# Variants of a nanobody against an SRPBCC family protein from Nocardiopsis

The target was an SRPBCC family protein from Nocardiopsis, possibly one domain of it. The binder was a 112-residue nanobody, numbered sequentially along its chain rather than by an antibody scheme. No laboratory measurements were used; the structures and binding outcomes are all computed.

Target sequence: MIHNVHERVVAGTADEVWALLARLGSDDDPVWPKAGGITFRIPEGLRPGAPVLHGPMRYTVDEVEPGRRLSFHPPASRRSPLHRATHGFDLTPAGDGTRVRHTFTARGLRLHLMWALFLGRKHDTTLEALLDAVERGVATV

Starting binder sequence: EVQLVESGGGLVQAGGSLRLSCVASGIPFGLLGVAWYRQPPGNERDWVATIFRIITFYADSVKGRFTVSRDNAKNTLYLQMNSLEPEDTATYYCWDYDRDIWGQGTLVTVSS

In the starting model, CDR2 of the binder lay against a mostly nonpolar helical stretch of the target. Binder Phe57 sat deepest in the contacts, touching target Arg110, Leu113, Met114, Leu117 and Phe118, while binder Phe52 and Ile55 met Leu117 nearby. CDR3 covered a second patch: binder Trp95 rested on target Ile38 and Pro56, and binder Asp100 hydrogen-bonded to Thr39. Along the edge, binder framework residues Asp46 and Asp60 formed salt bridges with target Arg79 and Arg110.

## p.Ala59Glu/p.Tyr97Phe

The first variant changed Ala59 in CDR2, which made only marginal contact with target Arg110, and Tyr97 in CDR3, which lay against target Ile38, Phe118, Leu119 and Lys122. In this model, the pair appeared to leave the binder better at binding the target, and it became the current lead. Glu59 now formed a salt bridge with target Arg79, and binder Asp46 gained a hydrogen bond to Ser77. Phe97 kept all four of Tyr97's contacts. The new charge pairing probably helped, though the edits were not separated.

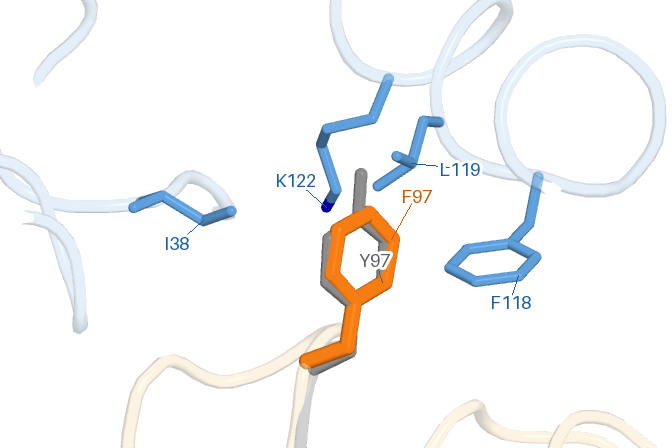
p.Tyr97Phe beside target Ile38, Phe118, Leu119 and Lys122, with the old side chain in gray, the new one in orange and the target in blue. Each close-up shows one of several predicted models, with close polar atoms joined by dashes; only those that persist from model to model count as bonds in the text.

## p.Phe52Leu/p.Phe57Ile

Both edits replaced CDR2 aromatics with smaller nonpolar residues. In the current lead, Phe52 touched target Leu117 and Phe118, and Phe57 touched Arg110, Leu113, Met114 and Leu117. With p.Phe52Leu/p.Phe57Ile, predicted binding came out far weaker than for the running best, so the lead stood. Leu52 kept its contacts and added Met114, but Ile57 lost Leu117. Reduced aromatic bulk may explain the drop, without showing which position mattered more.

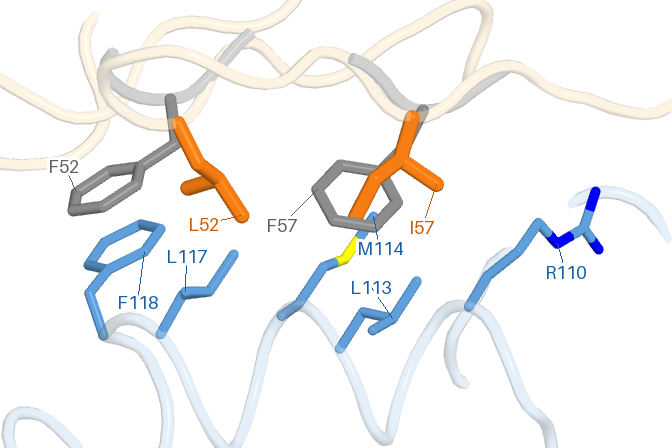
p.Phe52Leu and p.Phe57Ile beside target Arg110, Leu113, Met114, Leu117 and Phe118.

## p.Phe57Tyr

This single edit kept the aromatic ring of Phe57 but added a hydroxyl, at the position touching target Arg110, Leu113, Met114 and Leu117. Looking at p.Phe57Tyr, the computed binding verdict was strongly unfavorable, and the lead was kept. The model could not place Tyr57 reliably, so its contacts cannot be read. One likely reason is that a polar group suited this largely nonpolar surface poorly.

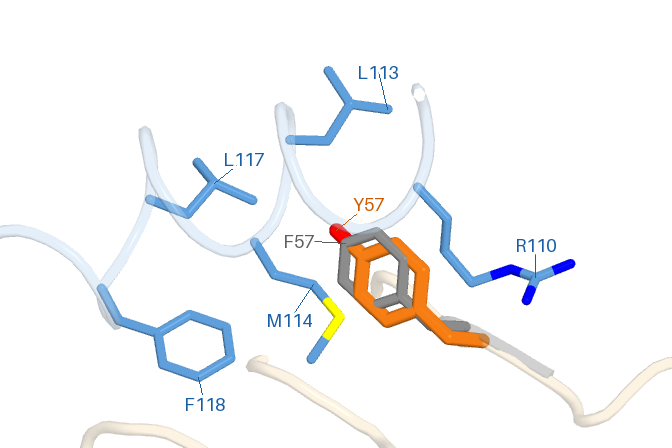
p.Phe57Tyr beside target Arg110, Leu113, Met114, Leu117 and Phe118.

## p.Ile55Trp/p.Phe57Leu

Here Ile55, which touched target Leu117, became a much larger aromatic, while Phe57 became a smaller nonpolar residue. Due to p.Ile55Trp/p.Phe57Leu, the modelled interaction was severely undermined, and the lead did not change. Trp55 still met Leu117, but Leu57 reached only Leu113 and Met114. The backbone hydrogen bond from binder Tyr58 to target Arg110 also vanished. Lost bulk at position 57 is a plausible cause, though Trp55 may have contributed.

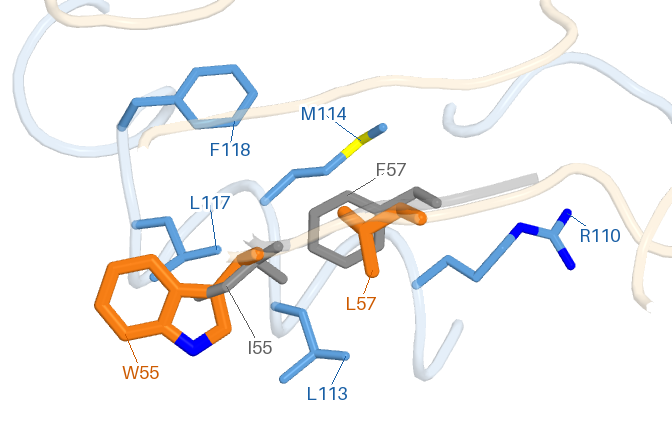
p.Ile55Trp and p.Phe57Leu beside target Arg110, Leu113, Met114, Leu117 and Phe118.

## p.Phe57Tyr/p.Asp100His

The tyrosine at position 57 returned, now with a change in CDR3. Asp100 had rested on target Ile38 and hydrogen-bonded to Thr39, including its backbone. Record for p.Phe57Tyr/p.Asp100His. Predicted outcome: large loss of affinity. The lead remained in place. Neither new side chain had a dependable position. Since p.Phe57Tyr alone was predicted to be very costly, this variant says little about His100.

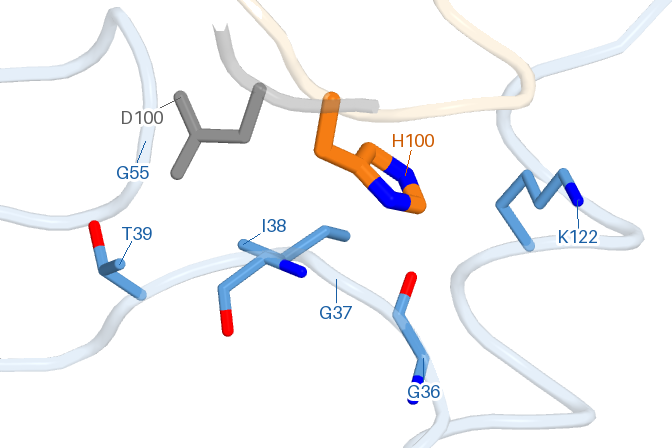
p.Asp100His beside target Gly36, Gly37, Ile38, Thr39, Gly55 and Lys122.

## p.Trp95Arg/p.Asp100Glu

Both edits fell in CDR3. Trp95 covered target Ile38 and Pro56, and Asp100 held Thr39 through hydrogen bonds; glutamate would keep that negative charge on a longer side chain. Curator note — with p.Trp95Arg/p.Asp100Glu in place, the binder plausibly binds the target much worse, according to the model. The lead was retained. Neither replacement could be positioned with confidence. A charged arginine probably suited the nonpolar Ile38 and Pro56 poorly, but the effect of Glu100 was not isolated.

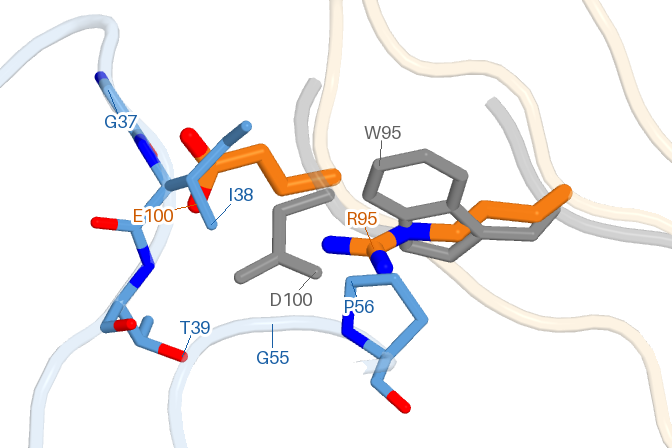
p.Trp95Arg and p.Asp100Glu, laid onto the earlier design's pose, beside target Gly37, Ile38, Thr39, Gly55 and Pro56.

## p.Leu32Thr/p.Thr56Pro

This variant altered Leu32 in CDR1 and Thr56 in CDR2, neither of which held a steady contact with the target. In this model, p.Leu32Thr/p.Thr56Pro appeared to leave the binder better at binding the target, and both edits were carried into the new current lead. Thr32 and Pro56 made no steady contact either. The contacts therefore do not explain the gain, nor show which edit produced it.

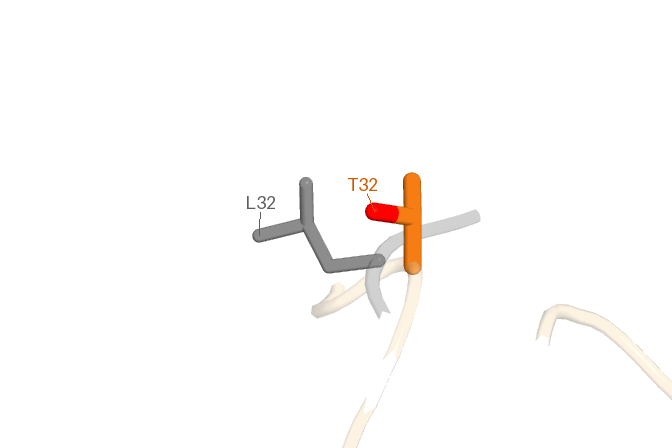
p.Leu32Thr in CDR1, with no target residue close enough to be drawn.

## p.Ile55Met/p.Glu59Thr

Ile55 touched target Leu117, and Glu59 held Arg79 by a salt bridge. The edits put a flexible nonpolar residue at 55 and an uncharged one at 59. With p.Ile55Met/p.Glu59Thr, binding was predicted to be far weaker than for the running best, which was kept. Met55 still met Leu117, whereas Thr59 only grazed Arg79 and Arg110. The hydrogen bond from binder Asp46 to target Ser77 was also lost. Removing the charge opposite Arg79 is the likelier cause, but not a proven one.

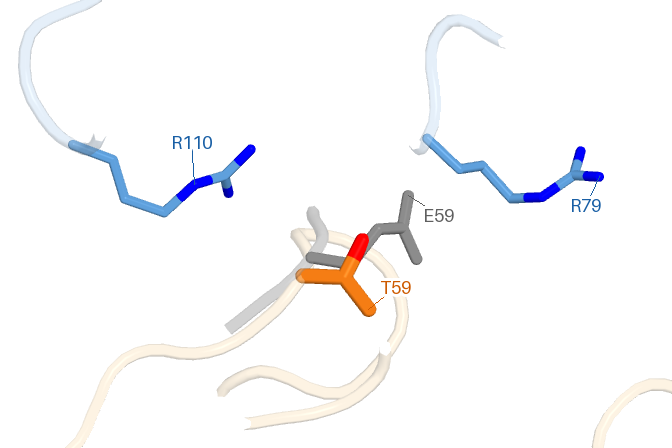
p.Glu59Thr beside target Arg79 and Arg110.

## p.Trp95Val

This edit stood alone, swapping the broad ring of Trp95, which lay on target Ile38 and Pro56, for a small nonpolar side chain. Looking at p.Trp95Val, the predicted binding verdict was strongly unfavorable, and the lead held. Val95 had no steady target contact. Binder Phe97 shifted onto Pro56, losing Phe118, Leu119 and Lys122. Valine was probably too small to cover the surface that tryptophan had filled.

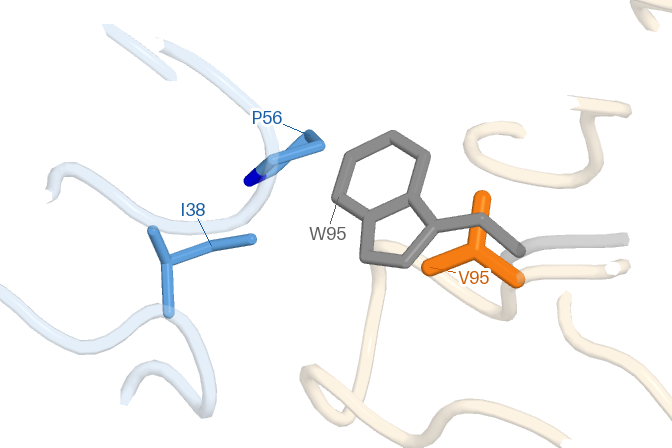
p.Trp95Val beside target Ile38 and Pro56.

## p.Phe57Tyr/p.Tyr58Asp

Tyr57 appeared once more, alongside an edit to its neighbor Tyr58, whose backbone hydrogen-bonded to target Arg110. Due to p.Phe57Tyr/p.Tyr58Asp, the modelled interaction was severely undermined, leaving the lead unchanged. Neither new residue settled into a trustworthy position. Tyr57 had already been predicted to do great harm alone, so the effect of Asp58 stays unknown.

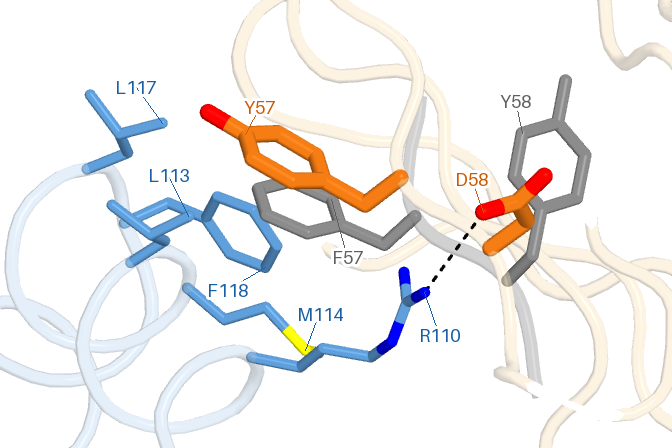
p.Phe57Tyr and p.Tyr58Asp beside target Arg110, Leu113, Met114, Leu117 and Phe118.

## p.Asp98Arg/p.Asp100Ile

Two CDR3 aspartates were replaced. Asp98 came only loosely near target Gly36 and Lys122, while Asp100 hydrogen-bonded to Thr39 and rested on Ile38. Record for p.Asp98Arg/p.Asp100Ile. Predicted outcome: large loss of affinity. The lead survived. Ile100 touched Gly37 and Thr39 without hydrogen bonds, Arg98 only skimmed Gly37, and binder Phe97 lost Ile38 and Lys122. Isoleucine's side chain cannot hydrogen-bond, which may account for part of the loss.

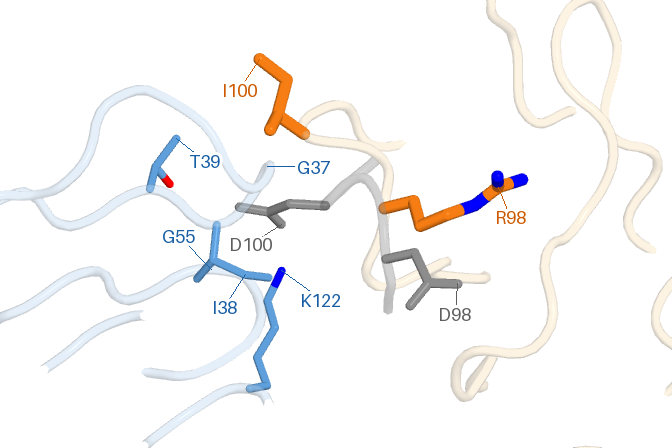
p.Asp98Arg and p.Asp100Ile beside target Gly37, Ile38, Thr39, Gly55 and Lys122.

## p.Glu59Gln/p.Trp95Met

Glu59, in its salt bridge with target Arg79, became a neutral residue of similar size, and Trp95, on Ile38 and Pro56, became a flexible nonpolar one. Curator note — with p.Glu59Gln/p.Trp95Met in place, the binder plausibly binds the target much worse, as computed. The lead stayed. Gln59 kept a hydrogen bond to Arg79 but not the charge pairing. Met95 kept Pro56 and lost Ile38, as did binder Phe97. Losing the tryptophan ring may have mattered most, but the pair cannot settle it.

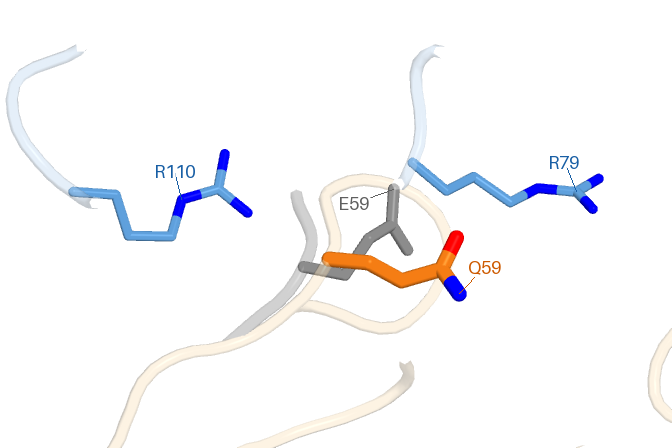
p.Glu59Gln beside target Arg79 and Arg110.

## p.Phe52Gly/p.Asp100Gln

In the lead, Phe52 now rested on target Phe118, and Asp100 kept its hydrogen bonds to Thr39. The edits removed the first side chain altogether and made the second neutral. In this model, p.Phe52Gly/p.Asp100Gln appeared to leave the binder worse at binding the target, so the lead was kept. Gly52 made no steady contact, and Gln100 touched Gly37 and Ile38 without the hydrogen bonds. Both losses could have contributed.

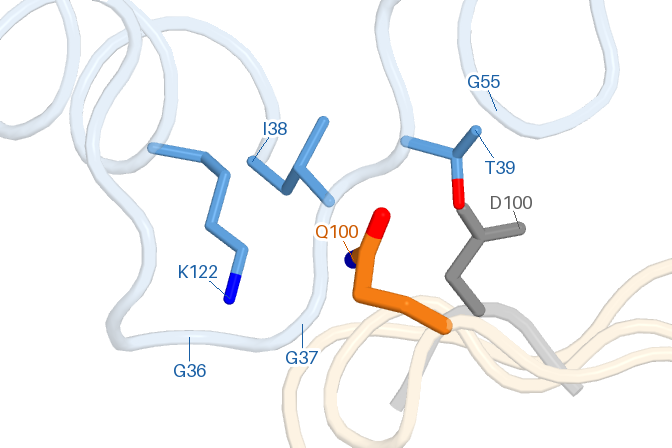
p.Asp100Gln beside target Gly36, Gly37, Ile38, Thr39, Gly55 and Lys122.

## p.Phe57Gln/p.Glu59Ile

This pair put a polar side chain where Phe57 met target Arg110, Leu113, Met114 and Leu117, and a nonpolar one where Glu59 paired with Arg79. With p.Phe57Gln/p.Glu59Ile, predicted binding was far weaker than for the running best, and the lead persisted. Neither side chain could be placed reliably. The polarity of each new residue seemed mismatched to its surroundings, though their shares cannot be divided.

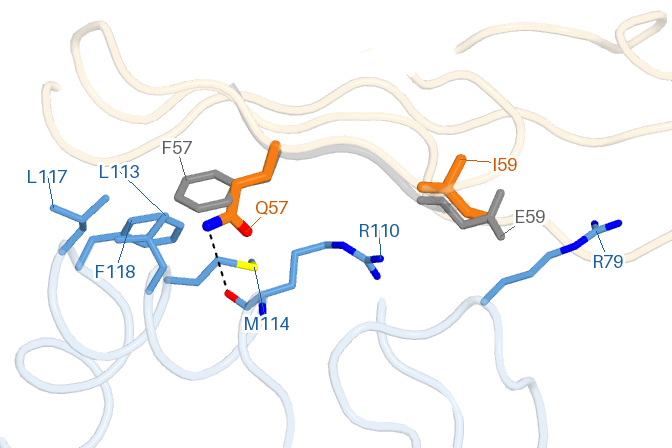
p.Phe57Gln and p.Glu59Ile beside target Arg79, Arg110, Leu113, Met114, Leu117 and Phe118.

## p.Phe52Met

Tested alone, this edit replaced the ring of Phe52, resting on target Phe118, with a flexible nonpolar chain. Looking at p.Phe52Met, the predicted binding verdict was unfavorable, and the lead was not replaced. Met52 turned to Met114 and Leu119, while binder Thr32 took up contact with Phe118. Nonpolar character alone was apparently not enough; the aromatic ring probably mattered.

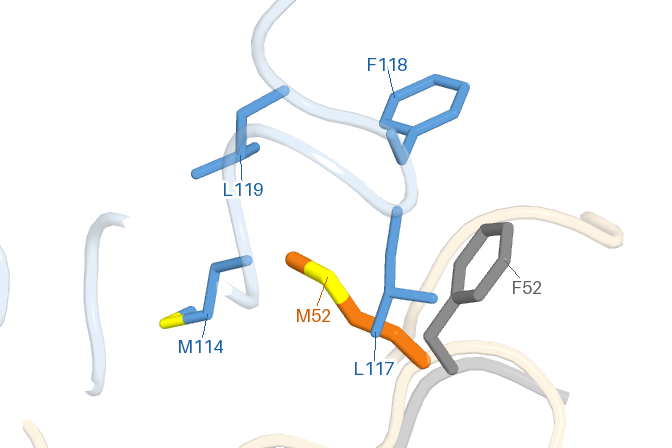
p.Phe52Met beside target Met114, Leu117, Phe118 and Leu119.

## p.Phe52Tyr/p.Phe97Tyr

Both edits kept an aromatic ring and added a hydroxyl: one at position 52, on target Phe118, the other at 97, on Ile38, Phe118, Leu119 and Lys122. Due to p.Phe52Tyr/p.Phe97Tyr, the predicted interaction was essentially undisturbed, and the existing lead was retained. Tyr52 touched Leu117 as well as Phe118, and Tyr97 kept all four contacts. Both sites seemed to tolerate the hydroxyl, unless two opposing effects cancelled.

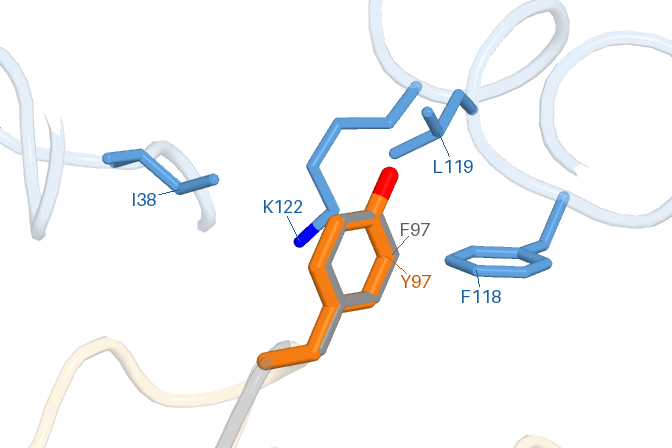
p.Phe97Tyr beside target Ile38, Phe118, Leu119 and Lys122.

## p.Gly33Pro

Gly33, in CDR1, had no side chain to offer and no steady contact with the target. The edit introduced a compact nonpolar ring. Record for p.Gly33Pro. Predicted outcome: gain of affinity. It became the new current lead. Pro33 now rested on target Phe118, and this added nonpolar contact is a reasonable explanation for the gain.

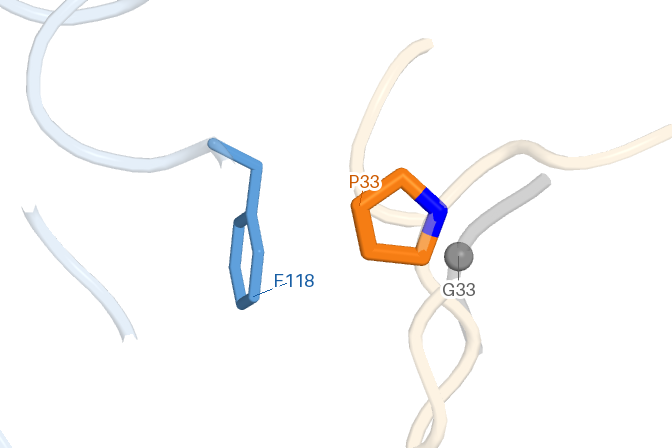
p.Gly33Pro beside target Phe118.

## The final design

The last lead was the overall best. It carried p.Leu32Thr/p.Gly33Pro/p.Thr56Pro/p.Ala59Glu/p.Tyr97Phe, and was predicted to bind far better than the starting design, with a confidently modelled interface. Whether it binds in reality is unknown.

Final binder sequence: EVQLVESGGGLVQAGGSLRLSCVASGIPFGLTPVAWYRQPPGNERDWVATIFRIIPFYEDSVKGRFTVSRDNAKNTLYLQMNSLEPEDTATYYCWDFDRDIWGQGTLVTVSS

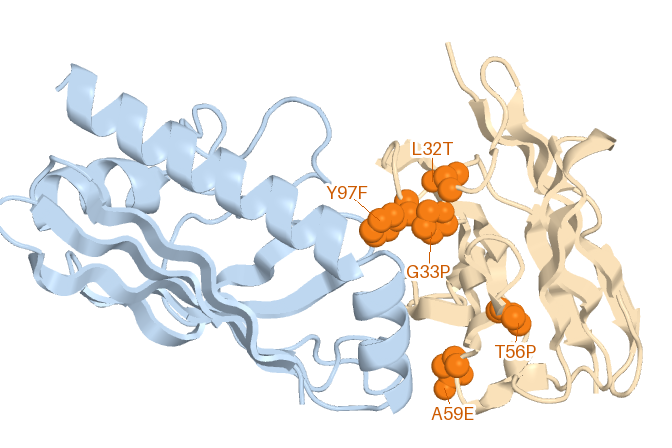
The whole final complex, with the target in pale blue, the binder in pale orange and the side chains that differ from the start as orange spheres.

## What this target wants from a binder

The predictions favored phenylalanine at binder position 57, against target Arg110, Leu113, Met114 and Leu117. Tyrosine alone was predicted to be very harmful, and the variants carrying isoleucine, leucine or glutamine there also fell far behind. Position 95 favored tryptophan over target Ile38 and Pro56: valine alone fared far worse, as did the pairs containing arginine or methionine.

Position 52 favored an aromatic residue near target Phe118. Methionine was predicted to be worse, while tyrosine appeared tolerable in a pair. Position 97 also suited an aromatic, with or without a hydroxyl. Position 33 gained from proline, which added contact with Phe118.

Two acidic positions deserve care, with more doubt because their edits were always paired. Glu59 faced target Arg79, and every variant that removed its charge fell far behind. Asp100 hydrogen-bonded to Thr39, and no variant that replaced it matched the lead. The predictions therefore favor keeping both acids, and avoiding small or polar substitutes at 57 and loss of the broad ring at 95. The gain from Thr32 and Pro56 is worth keeping, but its cause remains open.